Shaping a small helical binder against ribonuclease VapC

The surface that the binder covers on ribonuclease VapC from Neolewinella is formed by helices and neighbouring loops, and it mixes nonpolar side chains with polar and charged ones. The binder is a miniprotein of 83 residues. However plausible they seem, all structures and binding effects described here are predictions, not measurements.

Target sequence: MISYFDTSVLLAALITKHELHDKAKLTLQKALSSGTAVSTTTHAYAELYRNITKPTKFGIHLSPAAAAETIINGIGNLLTIVELTKADYEAAISRCSELGLMSSVIYDALHYEAALKAGAEVLYTDNLRDFTRLQLEGETMRIEGIR

Starting binder sequence: QQEEDDAEFLADFFLLQLDIFSDSNPDAKFILEKLKETEDAEDFIKNSELFELFASLFRAFFGDNFTEEKIKSVIRAAVEILQ

In silico complex, binder last:
Amino acid sequence: MISYFDTSVLLAALITKHELHDKAKLTLQKALSSGTAVSTTTHAYAELYRNITKPTKFGIHLSPAAAAETIINGIGNLLTIVELTKADYEAAISRCSELGLMSSVIYDALHYEAALKAGAEVLYTDNLRDFTRLQLEGETMRIEGIR
Amino acid sequence: QQEEDDAEFLADFFLLQLDIFSDSNPDAKFILEKLKETEDAEDFIKNSELFELFASLFRAFFGDNFTEEKIKSVIRAAVEILQ
């Protein structure tokens, strides 16, 4: 069973003091232990770096060097990383346009398109409503929260 | 403080990796079990066979860009997390 994890769940799994840390970590651990592909996208690399290197309400952040090792070697060695091409960006834009969705939803659409490209049967996110809105009729990938 | 935060994040991820691979890698299983049994991280660090095995596994996952002092900090964080 191929699964996809968006940045919100990965971030929660990385930040020990995140309110959803235990749930995100357990969800990720269960998926990785199943022996099937667990995926995310190259776009998540940028989002993770931005979020884990800046001061947060959690009172801690990673140095640039530790963030690079965590993302490139940690995430990169555990997950299948879906690369986003020009065509994938165009598909994400077309999806948002067809659904009348605007602004920052484009970043969620990049995740959604990457999940489809990976053949994911389930997409895990902390933003359940946002990803459910991206689903077109006939698409069967499940969208699941981490509660 | 930054070094301790870094070590905590790296340790948490390394512990996850050891758990995932423990069914297929006897060294990963052994190190994870030894970490769980450890009450004082300095006892683990002073045991050169445990330290070198931990360091070998850690470098296999995260690469060679870590000093021994950084790996010791990761061990201390890992023992603390498991308590």

The starting design, which serves as the first lead, has no reliably predicted position on the target. Each mutant is made from the current lead and compared with it.

The first mutant changes binder glutamate 8 to lysine, in the first helix, where no contacts can yet be assigned. The variant shows about the same predicted binding and is set aside. The lysine finds no lasting partner on the target.

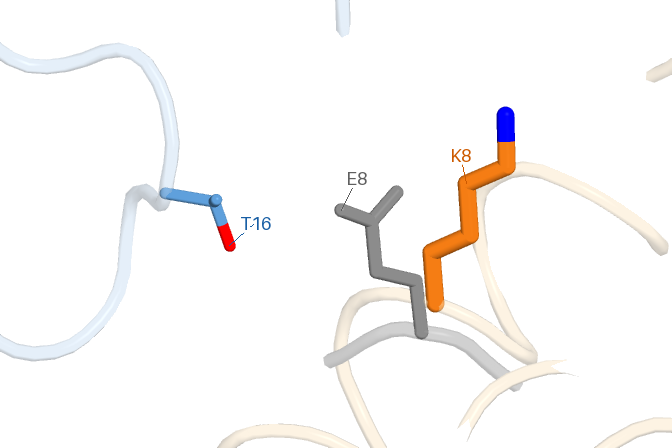
Glutamate 8 to lysine near target Thr16, with the old side chain gray, the new one orange and target residues blue. Only one of the repeated predictions is pictured each time, with dashes for its possible hydrogen bonds; the text goes by what most predictions agree on, which may be fewer bonds.

The next mutant pairs isoleucine 20 to valine, in the first helix, with phenylalanine 62 to leucine, in the fourth; neither old residue has defined contacts. When these swaps are applied, contact with the target should strengthen, and this becomes the current lead. Binder Val20 rests against target Leu32, while binder Leu62 grazes target Glu69, Thr70, Asn73 and Gly74. Smaller side chains may let the helices settle, though neither swap can be credited alone.

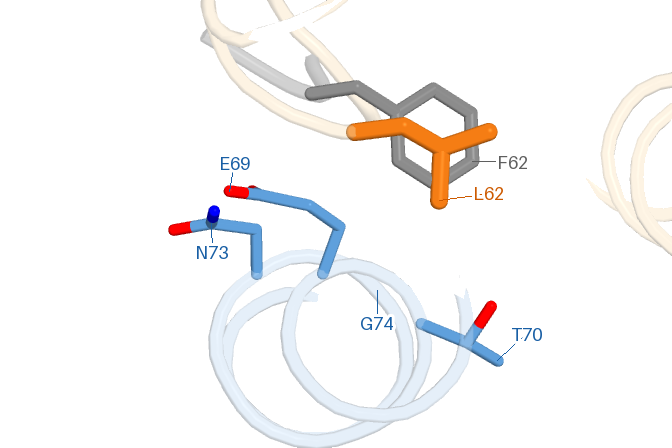
Phenylalanine 62 to leucine beside target Glu69, Thr70, Asn73 and Gly74.

Valine 20 to threonine is then combined with asparagine 65 to histidine. The valine touches target Leu32, and the asparagine, in a loop, hydrogen-bonds to target Glu69. When the pair is modelled, the complex is essentially unaffected, and the lead stays. Both replacements keep those interactions, probably because threonine resembles valine in shape and histidine can also donate a hydrogen bond, although contacts with target Ile60 and Ile75 lapse elsewhere.

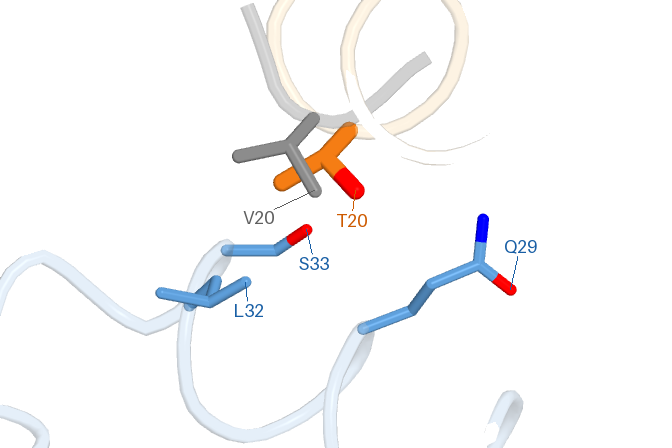
Valine 20 to threonine with target Gln29, Leu32 and Ser33.

Glutamine 2 to leucine comes with leucine 16 to glutamine. Binder Gln2 hydrogen-bonds to target His61, and binder Leu16 lies against target Lys25 and Gln29. This variant shows far poorer predicted binding and is dropped. It has no dependable placement, which could reflect lost hydrogen bonds, lost nonpolar packing or both.

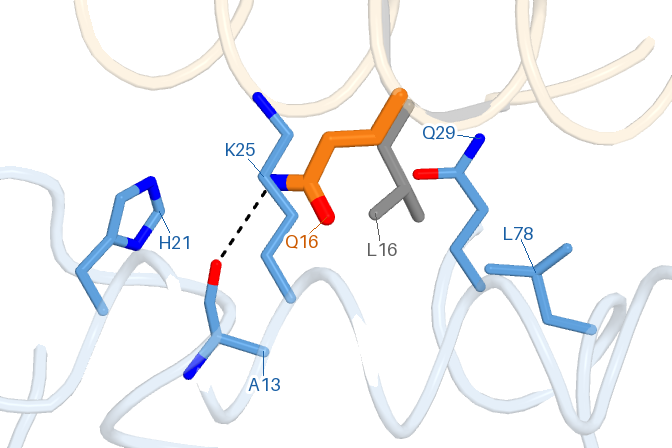
Leucine 16 to glutamine among target Ala13, His21, Lys25, Gln29 and Leu78.

Another mutant carries phenylalanine 13 to glutamate and alanine 60 to aspartate. The binder's ring nestles among target Leu14, Thr70, Gly74, Ile75 and Leu78, whereas its alanine only skims target Asn77. With both applied, contact should weaken greatly, so the lead stands. The binder no longer docks convincingly. A charge in that largely nonpolar patch is a likely cause, but the aspartate may contribute.

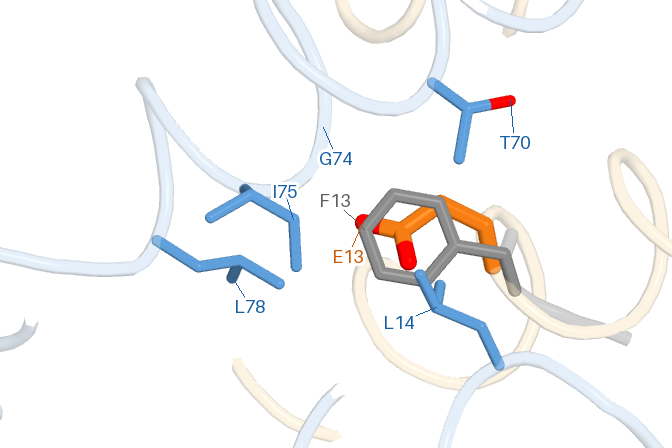
Phenylalanine 13 to glutamate amid target Leu14, Thr70, Gly74, Ile75 and Leu78.

Aspartate 5 to glutamine alters a binder residue that leans on target Ile60. In the model, the complex is about as stable as before, and the swap is not kept. Glutamine preserves the contact and adds a hydrogen bond to the backbone of target His61, perhaps gaining little because water can satisfy the same groups.

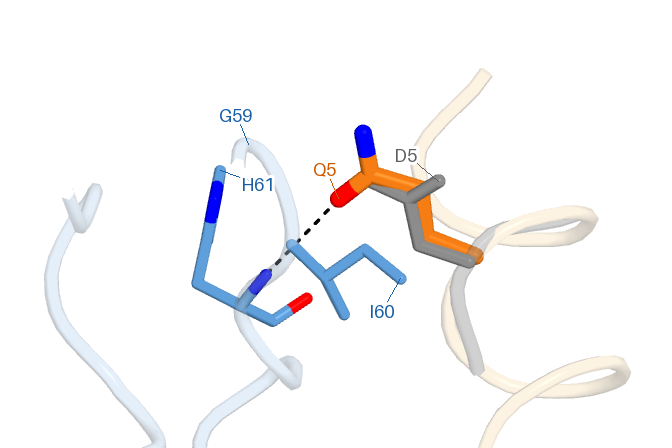
Aspartate 5 to glutamine beside target Gly59, Ile60 and His61.

Aspartate 19 to asparagine and valine 20 to leucine affect binder neighbours that respectively hydrogen-bond to target Gln29 and touch target Leu32. The variant shows essentially unchanged predicted binding, leaving the lead in place. The asparagine only brushes Gln29, while the leucine reaches Ser33 as well as Leu32. Either this end of the helix is tolerant or the effects cancel.

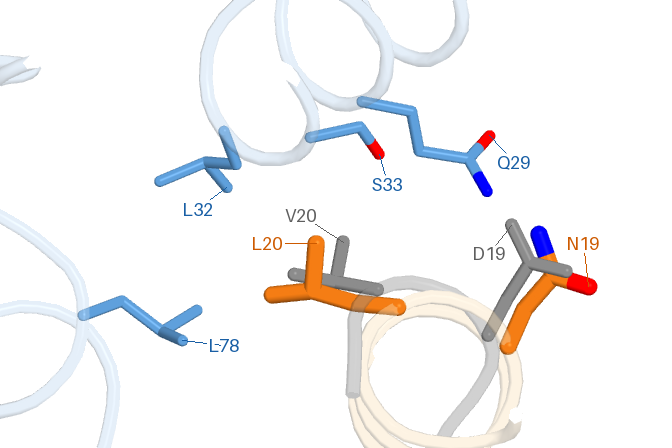
Valine 20 to leucine and aspartate 19 to asparagine, with target Gln29, Leu32, Ser33 and Leu78.

Phenylalanine 13 to arginine, made alone, replaces the ring lying among target Leu14, Ile75 and Leu78. Contact with the target should weaken sharply, and the mutant is discarded. No trustworthy arrangement remains. Taken with the glutamate mutant, this suggests that the patch needs a nonpolar occupant and accepts neither charge.

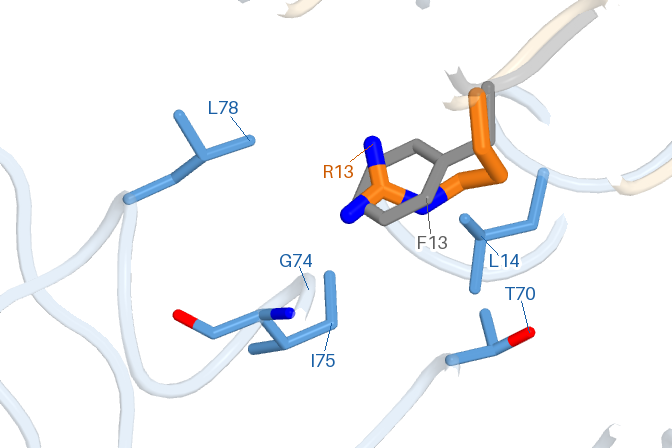
Phenylalanine 13 to arginine amid target Leu14, Thr70, Gly74, Ile75 and Leu78.

Glycine 63 to glutamine changes a binder loop residue in faint contact with target Glu69 and Asn73. When it is modelled, the complex is greatly destabilized, and the lead is retained. The binder loses its defined position. Such faint contacts hardly explain this; the loop may need a backbone turn that glycine makes easily, or lack room for a side chain.

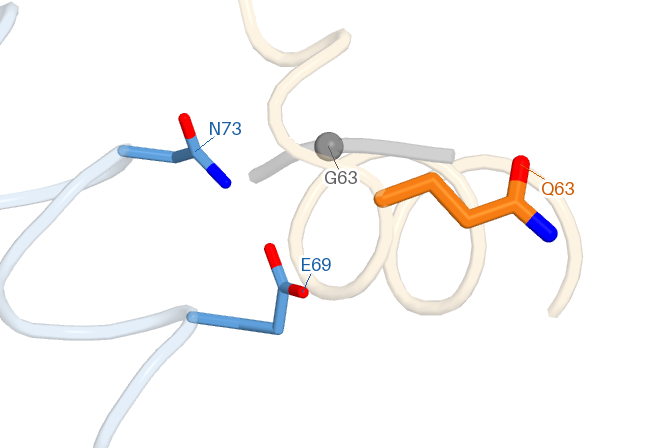
Glycine 63 to glutamine, laid onto the earlier design's pose near target Glu69 and Asn73.

Phenylalanine 13 to threonine is tried with glutamine 17 to serine; both old residues touch target Leu78, the ring filling the surrounding patch too. The variant shows poorer predicted binding and is not kept. Its placement is again uncertain. Threonine is probably too small and polar to replace the ring, although the serine's share is unknown.

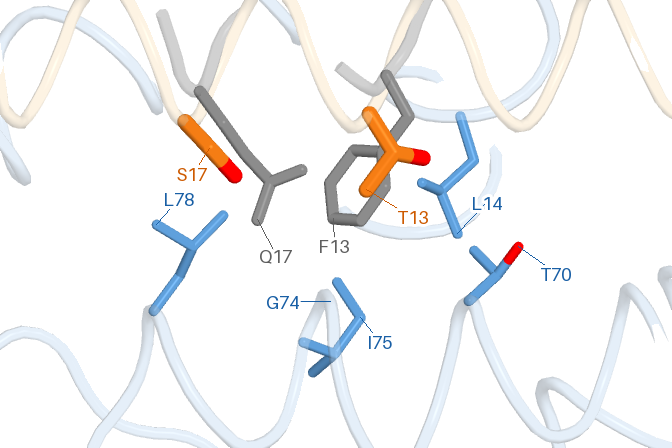
Phenylalanine 13 to threonine and glutamine 17 to serine, with target Leu14, Thr70, Gly74, Ile75 and Leu78.

Aspartate 19 to glutamate lengthens the binder side chain that hydrogen-bonds to target Gln29. With this swap, contact should strengthen, and the mutant becomes the current lead. Yet the glutamate hardly meets Gln29, so the contacts do not explain the gain. Glutamate's greater preference for helices is one possibility.

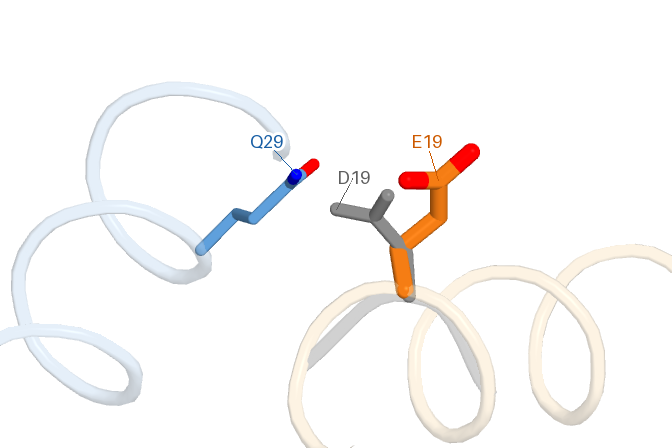
Aspartate 19 to glutamate beside target Gln29.

Phenylalanine 9 to isoleucine replaces a first-helix ring that presses on target Leu14, Ile15, Ile52 and Leu62. When it is modelled, the complex is greatly stabilized, and this becomes the current lead. The isoleucine lies along the target loop at Ile60, His61 and Leu62. Binder Gln2 gains packing against target His61, and binder Glu8 against target Thr16 and Ile60, suggesting that the smaller side chain lets the helix seat more closely.

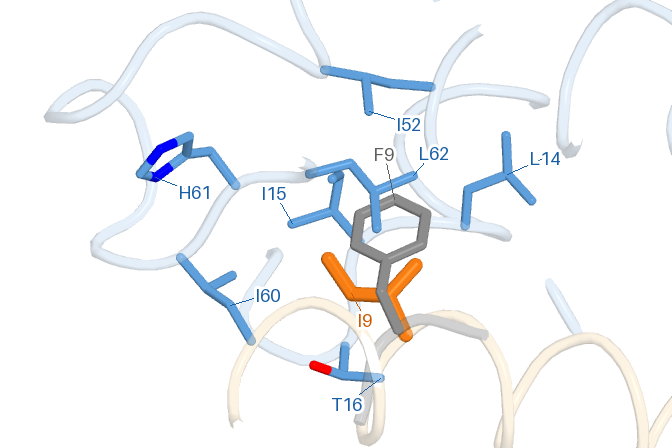
Phenylalanine 9 to isoleucine among target Leu14, Ile15, Thr16, Ile52, Ile60, His61 and Leu62.

Aspartate 6 to serine accompanies leucine 10 to isoleucine. The aspartate touches target Leu62 and hydrogen-bonds to the backbone and side chain of target Ser63; the leucine skirts target Ala66 and Thr70. The variant shows far poorer predicted binding and is rejected. Binder Ser6 meets target Ala66 instead, binder Ile10 makes only glancing contact, and binder Ile9 slips from target Ile60 and His61 toward Leu14. Losing the Ser63 bonds plausibly shifts the helix, though the swaps are not separated.

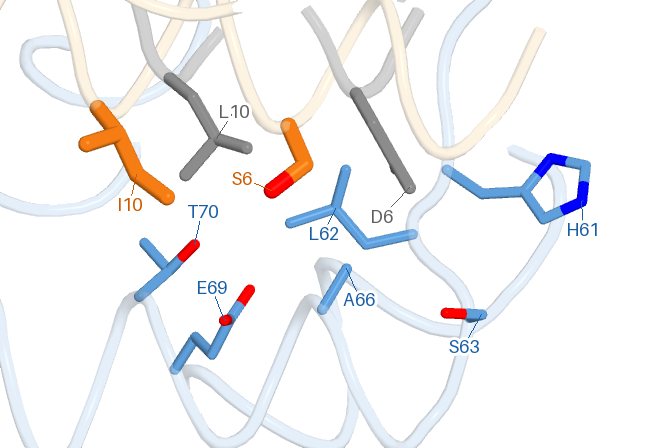
Aspartate 6 to serine and leucine 10 to isoleucine, with target His61, Leu62, Ser63, Ala66, Glu69 and Thr70.

Aspartate 6 to tyrosine and leucine 16 to glutamate replace the binder residues that engage target Ser63 and Lys25, respectively. When they are applied, contact should weaken severely, and the lead stands. No credible docking survives. Tyrosine may crowd the target loop, and glutamate gives up nonpolar packing despite the nearby positive charge; either could be responsible.

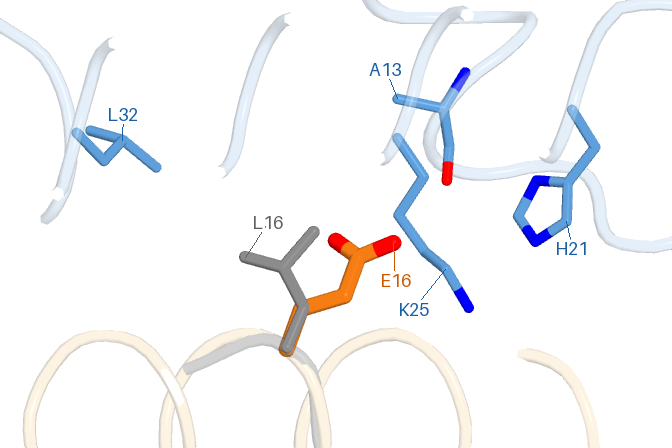
Leucine 16 to glutamate, laid onto the earlier design's pose near target Ala13, His21, Lys25 and Leu32.

Phenylalanine 66 to asparagine changes a binder loop residue resting on target Glu69. The modelled complex is destabilized, and the swap is dropped. Asparagine scarcely reaches Glu69. Binder Lys70 gains a salt bridge to that glutamate, but binder Asp6, Phe13 and Val20 each lose some packing, so the ring may help to orient the whole binder.

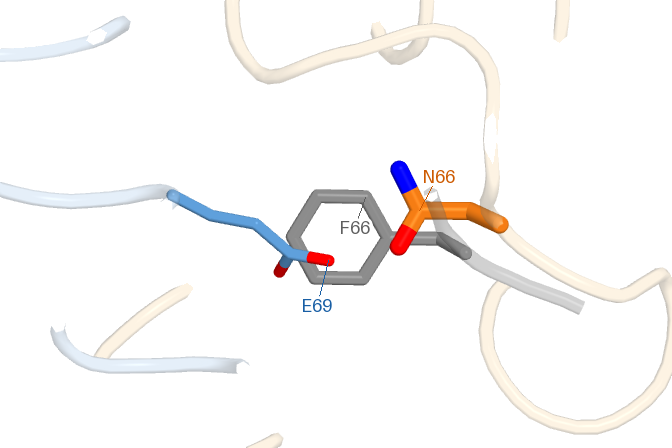
Phenylalanine 66 to asparagine beside target Glu69.

Aspartate 5 to glutamine returns alongside leucine 62 to phenylalanine. The aspartate touches target Ile60, and the leucine lightly meets target Glu69, Thr70, Asn73 and Gly74. The variant shows poorer predicted binding and is not adopted. This is despite new hydrogen bonds to target His61 and Asn73, and firmer packing of the ring on target Thr70 and Gly74. Because the glutamine was neutral in an earlier lead, the ring is the likelier cause, perhaps holding the helices too far off the surface.

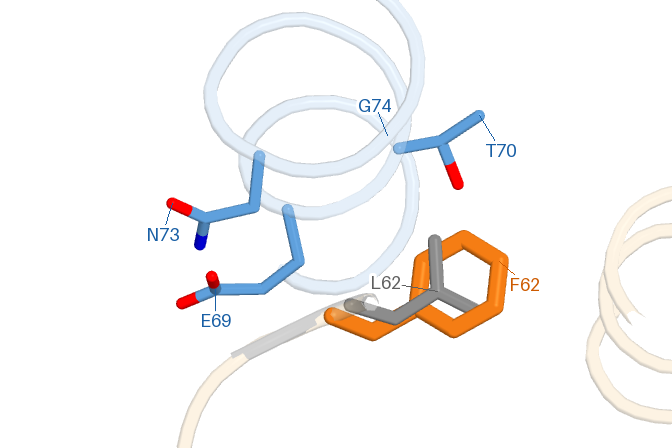
Leucine 62 to phenylalanine beside target Glu69, Thr70, Asn73 and Gly74.

The best design overall therefore carries phenylalanine 9 to isoleucine, aspartate 19 to glutamate, isoleucine 20 to valine and phenylalanine 62 to leucine. It is predicted to bind far better than the starting design, with a confidently modelled interface.

Final binder sequence: QQEEDDAEILADFFLLQLEVFSDSNPDAKFILEKLKETEDAEDFIKNSELFELFASLFRAFLGDNFTEEKIKSVIRAAVEILQ

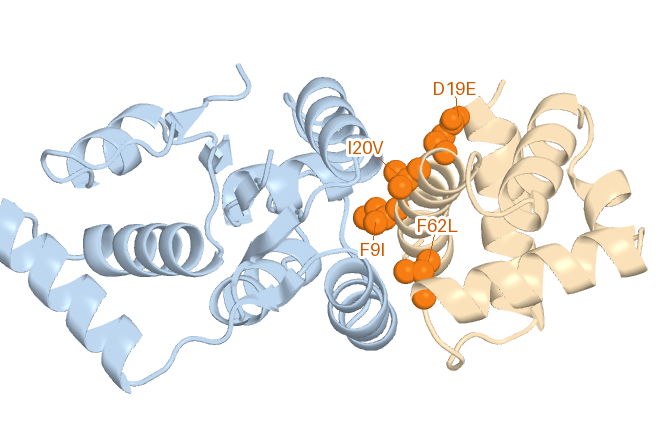
The whole final complex, with the target pale blue, the binder pale orange and side chains that differ from the start as orange spheres.

The predictions favor a binder whose first helix carries most of the interface. It needs a large nonpolar side chain, Phe13, in the patch around target Leu14, Ile75 and Leu78, and a more compact one, Ile9, against the target's Ile60 to Leu62 loop. Binder Gln2 and Asp6 supply hydrogen bonds to target His61 and Ser63, and binder Leu16 packs against target Lys25, though these were only tested in paired swaps. Binder Glu8 and Asp12 form salt bridges with target Lys17 and Lys25, with their individual worth unestablished. Glutamate is preferred to aspartate at binder position 19, while positions 5, 20 and 65 appear tolerant. Beyond that helix, the models favor binder Leu62, Gly63 and Phe66 facing the target helix around Glu69. They argue against charged or small polar residues at binder position 13, phenylalanine at 9 and probably 62, replacing the loop glycine, and assuming that an added contact will improve predicted binding.